User: What is the target, and where does the binder sit on it?

Advisor: It is a DUF2511 domain-containing protein from Gloeobacter, possibly just one domain. The site pairs a hydrophobic patch on strands with a positively charged stretch of helix. The binder is a 120-residue nanobody. Every structure and binding effect here comes from computation rather than experiment.

User: These are the sequences, numbered sequentially along each chain rather than by an antibody scheme.

Target: MMRTWINSLVLLSVVGATVVGCSSGPKIEGRVVKQEARKVDFGASWPFTVDKGDLACINGSQLVFIARGRAYALNEAAARKFDPIDSIQADDPDLERAKQGIKMPLDAFIDKGRQLCSQSY

Starting nanobody: QVQLQESGGGLVQAGGSLRLSCAASGSILSILKVDWDRQAPGKQRELVATIYDFGLILYADSVKGRFTISRDNAKNTVYLQMNSLKPEDTAVYYCNALIEVPGGPPQRYWGQGTQVTVSS

Predicted complex (target, then binder):
Amino acid sequence: MMRTWINSLVLLSVVGATVVGCSSGPKIEGRVVKQEARKVDFGASWPFTVDKGDLACINGSQLVFIARGRAYALNEAAARKFDPIDSIQADDPDLERAKQGIKMPLDAFIDKGRQLCSQSY
Amino acid sequence: QVQLQESGGGLVQAGGSLRLSCAASGSILSILKVDWDRQAPGKQRELVATIYDFGLILYADSVKGRFTISRDNAKNTVYLQMNSLKPEDTAVYYCNALIEVPGGPPQRYWGQGTQVTVSS
Repeated sequence: MMRTWINSLVLLSVVGATVVGCSSGPKIEGRVVKQEARKVDFGASWPFTVDKGDLACINGSQLVFIARGRAYALNEAAARKFDPIDSIQADDPDLERAKQGIKMPLDAFIDKGRQLCSQSY
Repeated sequence: QVQLQESGGGLVQAGGSLRLSCAASGSILSILKVDWDRQAPGKQRELVATIYDFGLILYADSVKGRFTISRDNAKNTVYLQMNSLKPEDTAVYYCNALIEVPGGPPQRYWGQGTQVTVSS
């Protein structure tokens, strides 16, 4: 969505500290495609108790959220190998539902993650 | 029968280095991930480092830049190189692994632990 002019400017200003932080796309390292995700950028649907982490797709199908040195499973394909998400999944904002153990839905975050899986090789 | 054995612990001065080993033996189809945890007296066990079979490596923030996890698949052994050790790194270090064995789903196995003591 950025104009070519803006993209060129970001790339040309590269060598400063702001350039290091201006990466706009997912990082691909072998079978792992990952992208930083932050609560402040995602908004009210942010479902985690931490305020940032890496959204990653592994082997084109295993969706995980990486935070505090752990990789947490976001879908069934990841559940065989990765940690259960429960421990960092925030409670439902309705107090009565939270008391029943109901957690924030992951749907919006998983939908964003599926886009990441389409970029893996 | 799968067994994990840690070794390489001991007493070291602050700023020093140690290398821990976690050797897996028994009927093993594959090792899916290996974690290093630690537990100091009176504290909860905490994750230190993880290595997955596909090469992903993760560290706790408290050890990033000082500790390095690696593996030797031929020996079914995982290493934790610990540099720039601090007194707060004093703990019993445990390896545990998610291992695929014949005839069942992957299971988690634990070692007995190795003591690391960092003196000031």

How do they meet?

Advisor: The binder's CDR2 covers the patch: Phe54 rests on target Val32, Ile58, Lys81 and Phe82, Tyr52 on the last two, and Leu58 on target Ile66, Gly69, Arg70 and Ala71. Binder Asp53 forms a salt bridge with target Lys81, which Leu32 of CDR1 and Leu98 of CDR3 also touch. Binder Lys33 pairs with target Asp83. Target Arg80 meets binder Glu100 and Pro106, and target Arg70 meets framework Leu47.

User: Each variant is compared with the incumbent, the best design so far. What does Y52L/D53Y/F54Y do?

Advisor: Predicted affinity is much lower, and no reliable pose emerges. These CDR2 mutations remove the charge partner of target Lys81 and alter both rings lying against it. Any of the three could be responsible.

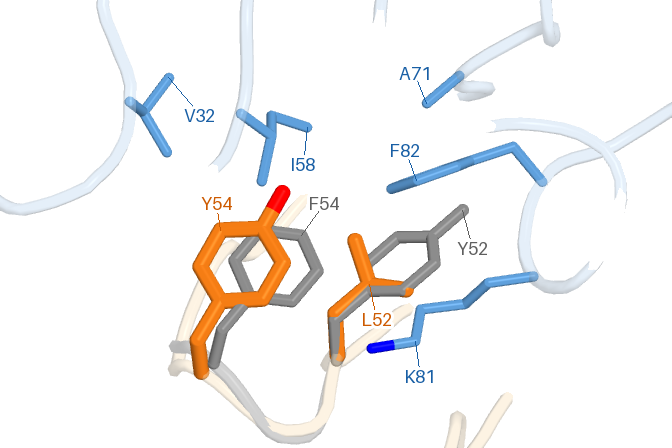
F54Y and Y52L with target Val32, Ile58, Lys81 and Phe82; close-ups show old side chains gray, new ones orange and target residues blue. Each close-up shows one of several predicted models, with close polar atoms joined by dashes; only those that persist from model to model count as bonds in the text.

User: And D53G/L56I/P106F?

Advisor: It is expected to hurt badly, leaving the binder's placement uncertain. Gly53 cannot pair with target Lys81, Ile56 reshapes a CDR2 side chain that grazes target Ile66, and Phe106 replaces the proline against target Arg80. Losing the salt bridge is a plausible cause, but it is not isolated.

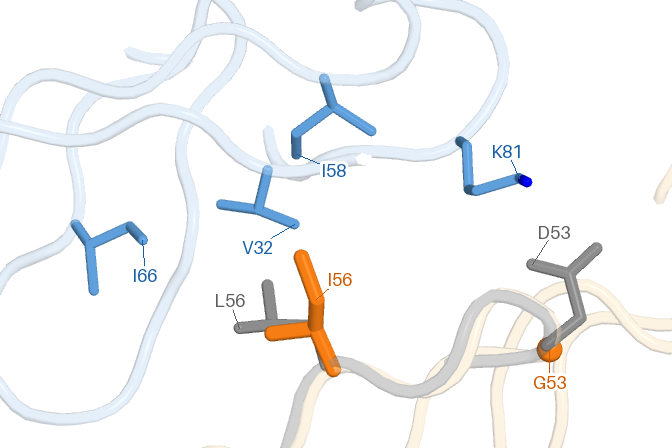
L56I and D53G with target Val32, Ile58, Ile66 and Lys81.

User: What about F54R/P106S?

Advisor: Predicted affinity falls steeply, with no dependable pose. Arg54 brings positive charge to a spot bordered by hydrophobic residues and target Lys81, which may repel it. Ser106 also removes the proline's contact with target Arg80.

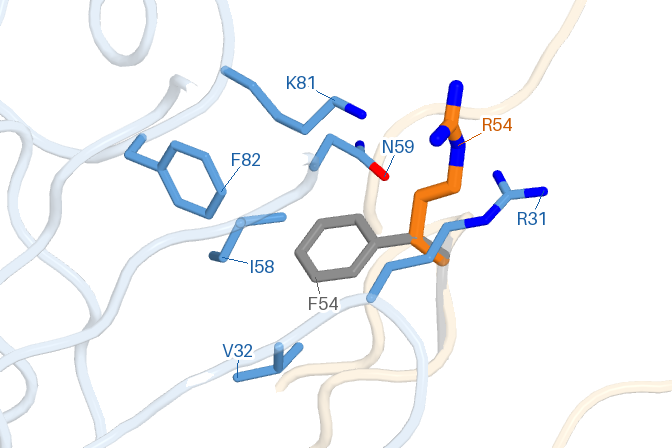
F54R with target Arg31, Val32, Ile58, Lys81 and Phe82.

User: How does L58D fare?

Advisor: This single mutation is expected to hurt greatly, and the complex becomes uncertain. Binder Leu58 lies across target Ile66, Gly69, Arg70 and Ala71. Aspartate is shorter and costly to shield from water, which probably outweighs any attraction to Arg70.

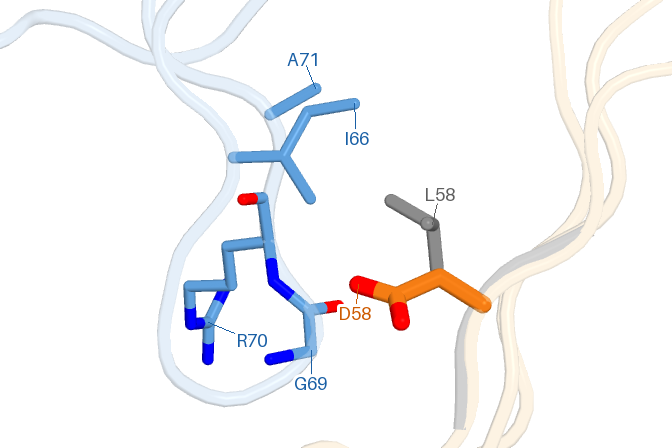
L58D with target Ile66, Gly69, Arg70 and Ala71.

User: What happens with Y59L/L98D?

Advisor: Predicted affinity is far lower, without a trustworthy pose. In the incumbent, Tyr59 of CDR2 only brushes target Gly69, while Leu98 lies against target Lys81. An acid might seem to suit lysine, but the leucine may be covering its hydrocarbon stem. Losing Tyr59 could also matter.

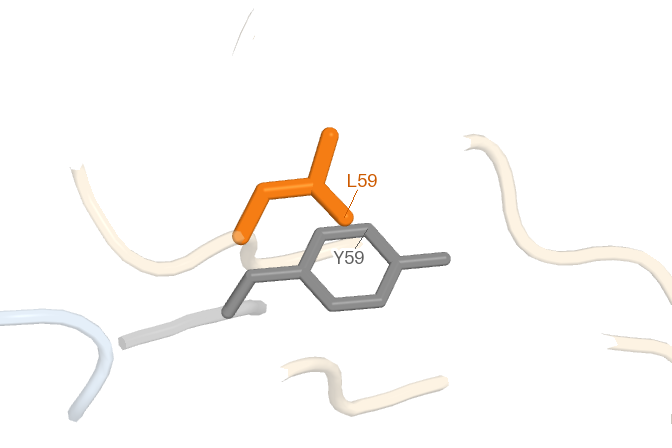
Y59L, with no target residue close enough to be drawn.

User: And Y52F/D53Y/L98E?

Advisor: The combination is expected to hurt severely, and the binder has no clear placement. All three positions contact target Lys81 in the incumbent. Phe52 keeps its ring, but Tyr53 gives up the salt bridge and Glu98 replaces a nonpolar contact. Moving the acid from 53 to 98 does not appear to compensate.

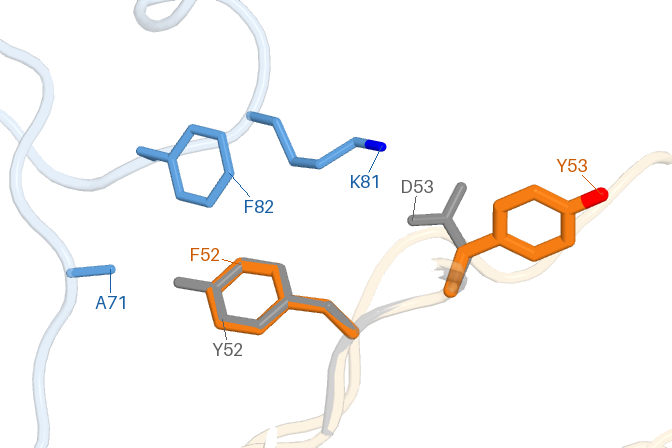
Y52F and D53Y with target Ala71, Lys81 and Phe82.

User: What does F54K do alone?

Advisor: Predicted affinity is much lower, with no convincing pose. Lysine replaces the ring lying on target Val32, Ile58, Lys81 and Phe82. Together with the arginine variant, this suggests that positive charge is unwelcome here, though it does not show that the ring is needed.

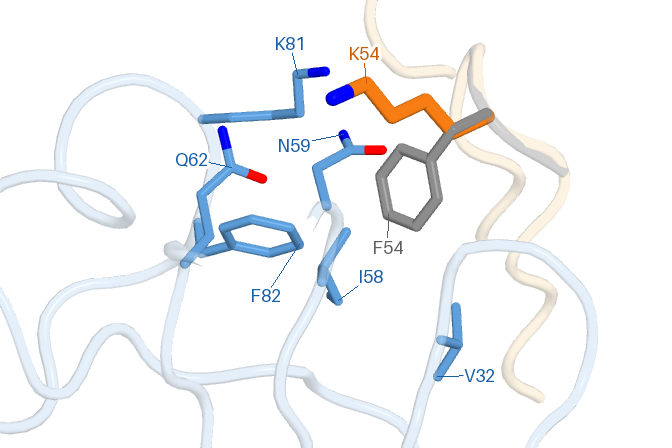
F54K with target Val32, Ile58, Lys81 and Phe82.

User: How about Y52S/L58I?

Advisor: It is expected to hurt a great deal, and the pose is unresolved. Ser52 is probably too small to cover target Lys81 and Phe82 as tyrosine does. The binder's new Ile58 stays hydrophobic but branches nearer the backbone, possibly fitting target Ile66 and Ala71 less well.

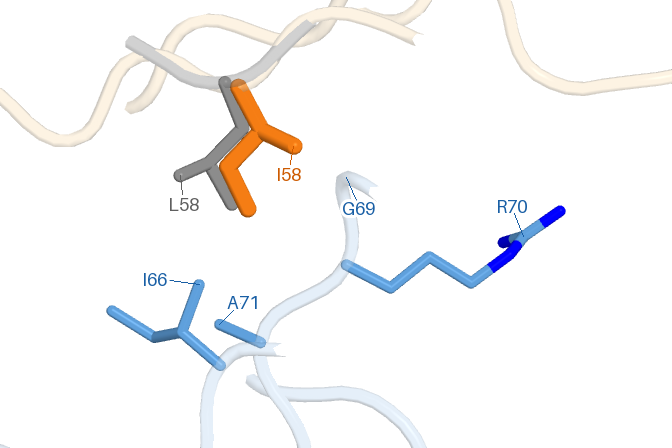
L58I with target Ile66, Gly69, Arg70 and Ala71.

User: What about F54A/P106Q?

Advisor: Predicted affinity is higher, and this variant becomes the incumbent. Ala54 gives up the ring's packing and only skims target Arg31, Val32, Ile58 and Asn59, while binder Leu56 now settles on target Val32 and Ile66. Gln106 hydrogen-bonds to the backbone of target Arg80, though binder Glu100 loses its salt bridge to that residue. The smaller side chain may let CDR2 seat better, or the new hydrogen bond may supply the gain.

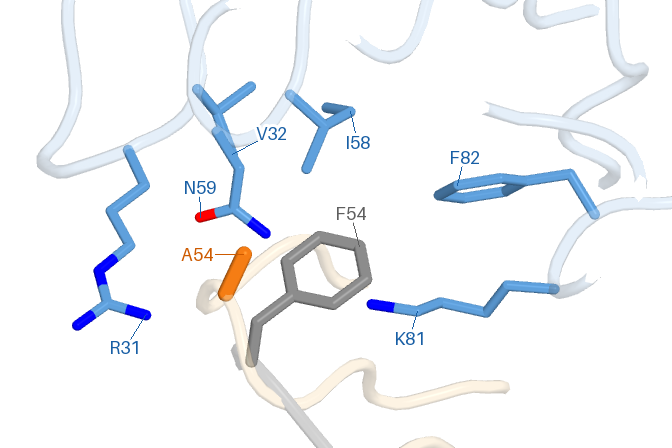
F54A with target Arg31, Val32, Ile58, Asn59, Lys81 and Phe82.

User: How does L32F/L58M compare?

Advisor: Predicted affinity drops sharply, and the binder shifts. Its Leu32 lightly touches target Lys81 in the incumbent, whereas Phe32 finds no stable contact. Met58 leaves the patch around target Ile66 for target Pro105. Binder Tyr52 loses target Lys81, and Leu56 loses target Val32 and Ile66. Hydrophobicity alone seems insufficient at 58, although Phe32 may drive the move.

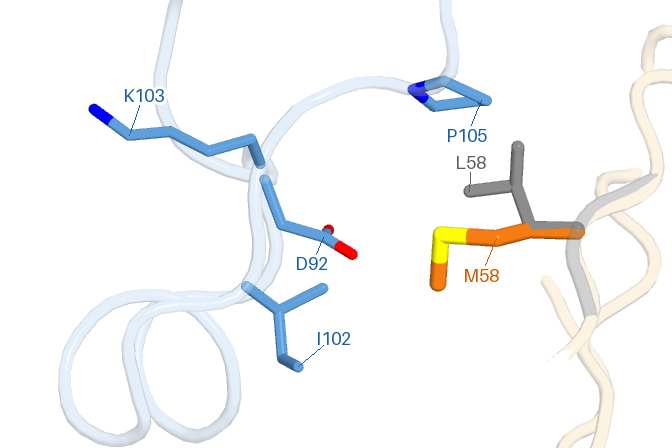
L58M with target Asp92, Ile102, Lys103 and Pro105.

User: And A54R/L98R/Q106S?

Advisor: It is expected to hurt heavily, yielding no credible pose. Arg54 and Arg98 add positive charge at positions beside target Arg31 and Lys81, so repulsion is a reasonable guess. Ser106 also replaces the glutamine bonded to the backbone of target Arg80.

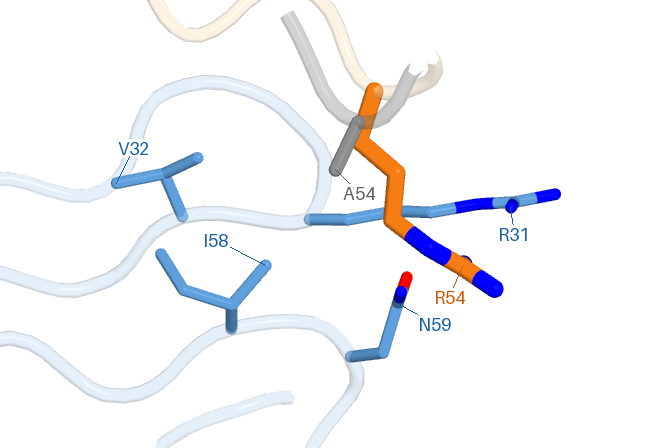
A54R with target Arg31, Val32, Ile58 and Asn59.

User: What does K33R do?

Advisor: It is expected to help, and the variant takes over as incumbent. This CDR1 arginine keeps the lysine's salt bridge with target Asp83 and adds a hydrogen bond to the backbone of target Lys81. Its broad guanidinium group can serve both partners, apparently outweighing the nearby like charge of target Arg70 and binder Leu56's lost contact with target Val32.

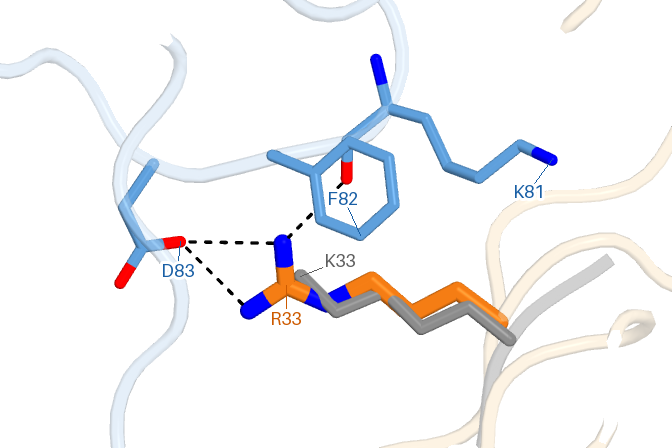
K33R with target Lys81, Phe82 and Asp83.

User: What about L56S?

Advisor: Predicted affinity is far lower, and no pose is well supported. Binder Leu56 rests on target Ile66, and a small polar serine probably leaves that surface uncovered. As the only mutation, it shows how much the prediction depends on this leucine.

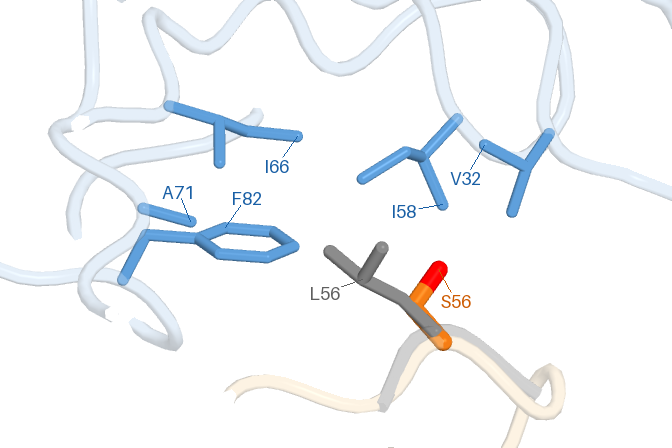
L56S with target Val32, Ile58, Ile66 and Phe82.

User: How does D53P/A54R/Q106P fare?

Advisor: It is expected to hurt considerably, with the pose left in doubt. Pro53 removes the salt bridge to target Lys81 and constrains CDR2, while Arg54 puts positive charge near target Arg31. Restoring Pro106 sacrifices glutamine's hydrogen bond to target Arg80. Their shares cannot be separated.

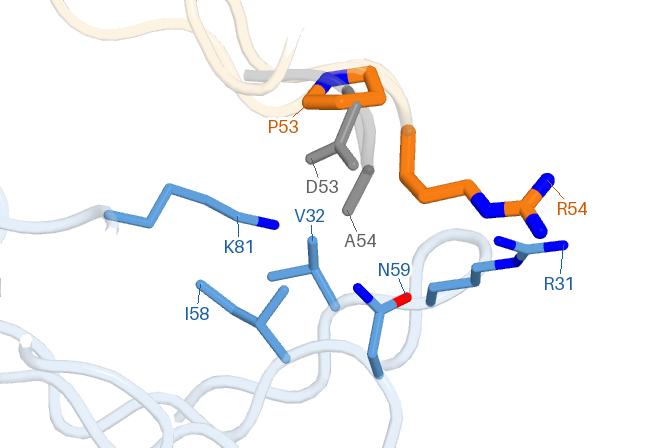
A54R and D53P with target Arg31, Val32, Ile58 and Lys81.

User: And Y52E?

Advisor: Predicted affinity is much lower, with no settled pose. Binder Tyr52 lies against target Lys81 and Phe82. Glutamate could in principle pair with the lysine, but it offers the phenylalanine little, so this position seems to need a ring more than a charge.

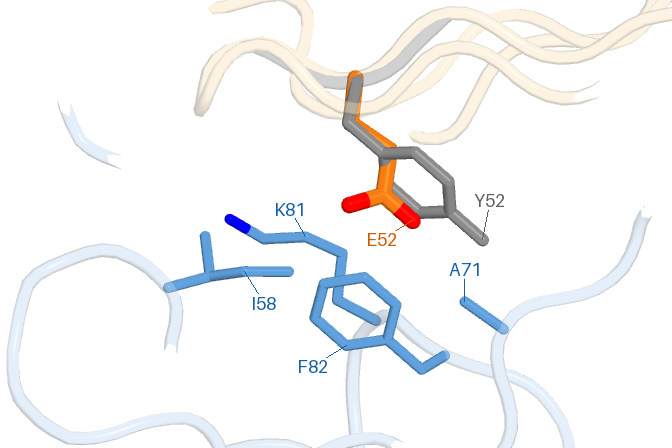
Y52E with target Ile58, Ala71, Lys81 and Phe82.

User: What happens with L32D/D53E/Q106G?

Advisor: Predicted affinity is higher, making this the incumbent. Binder Asp32 turns a faint contact into packing on target Lys81 and a salt bridge with target Arg80. The longer Glu53 forms salt bridges with both target Lys81 and Arg31, plus a backbone hydrogen bond to Arg31. Gly106 loses glutamine's hydrogen bond and hardly meets Arg80, but binder Glu100 regains its salt bridge there. Binder Leu56 returns to target Val32, while Tyr52 leaves Lys81. Better charge pairing plausibly explains the gain, though no mutation is isolated.

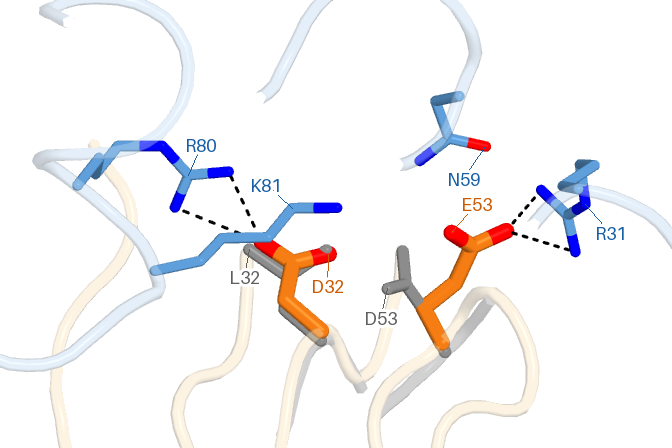
D53E and L32D with target Arg31, Asn59, Arg80 and Lys81.

User: What about Y52D/L98F/G106E?

Advisor: It is expected to hurt substantially, and the binder's position is unclear. Asp52 strips the ring from target Phe82, echoing Y52E. Phe98 may crowd target Lys81 where leucine fits, and any attraction between Glu106 and target Arg80 fails to offset the other changes.

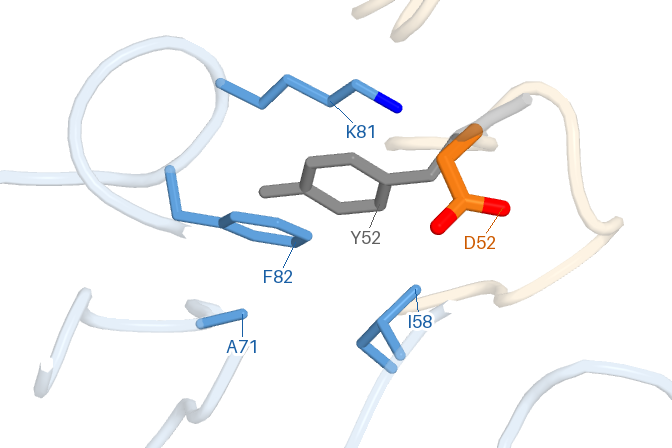
Y52D with target Ile58, Ala71, Lys81 and Phe82.

User: How does D32H/A54M/E100D do?

Advisor: Predicted affinity is far lower, without a reliable pose. Both binder salt bridges to target Arg80 are at risk: His32 drops the negative charge, and the shorter Asp100 may not reach. Met54 also adds bulk where alanine now sits against target Arg31.

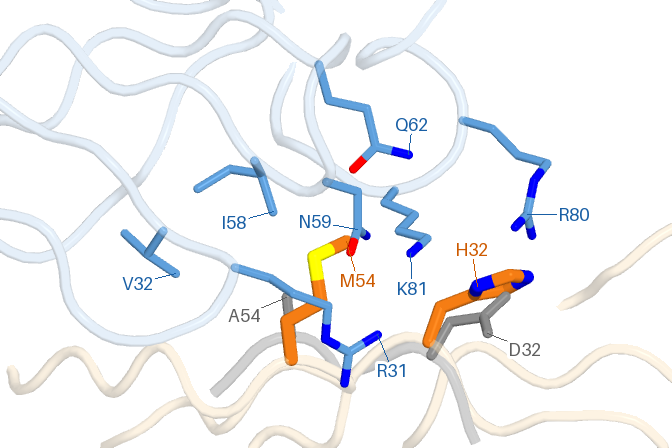
A54M and D32H with target Arg31, Val32, Arg80 and Lys81.

User: Which design is best overall?

Advisor: The one carrying L32D/K33R/D53E/F54A/P106G. Its predicted affinity is much higher than the starting design's, and its interface is modelled with confidence.

Final nanobody: QVQLQESGGGLVQAGGSLRLSCAASGSILSIDRVDWDRQAPGKQRELVATIYEAGLILYADSVKGRFTISRDNAKNTVYLQMNSLKPEDTAVYYCNALIEVPGGPGQRYWGQGTQVTVSS

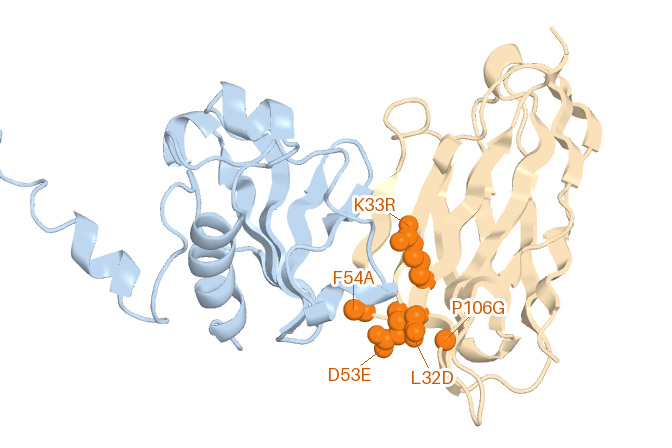
The whole final complex, with the target pale blue, the binder pale orange and side chains that differ from the start as orange spheres.

User: What does this target want from a binder?

Advisor: The predictions favor well-placed acids around a hydrophobic center. Binder Asp32 and Glu100 pair with target Arg80, and Glu53 spans target Arg31 and Lys81. The useful positive charge is binder Arg33, which reaches target Asp83 and the Lys81 backbone.

For packing, they favor binder Tyr52 on target Phe82, Leu56 on Val32 and Ile66, Leu58 on the surface from Ile66 to Ala71, and Leu98 on Lys81, with framework Leu47 against Arg70. Small residues suffice at binder positions 54 and 106.

Single mutations argue against an acid at 52 or 58, serine at 56 and lysine at 54. Combined mutations suggest, less firmly, avoiding arginine at 54, charge at 98 and loss of the acid at 53. Even on this positively charged site, the predictions favor acids only where they can pair without displacing hydrophobic packing.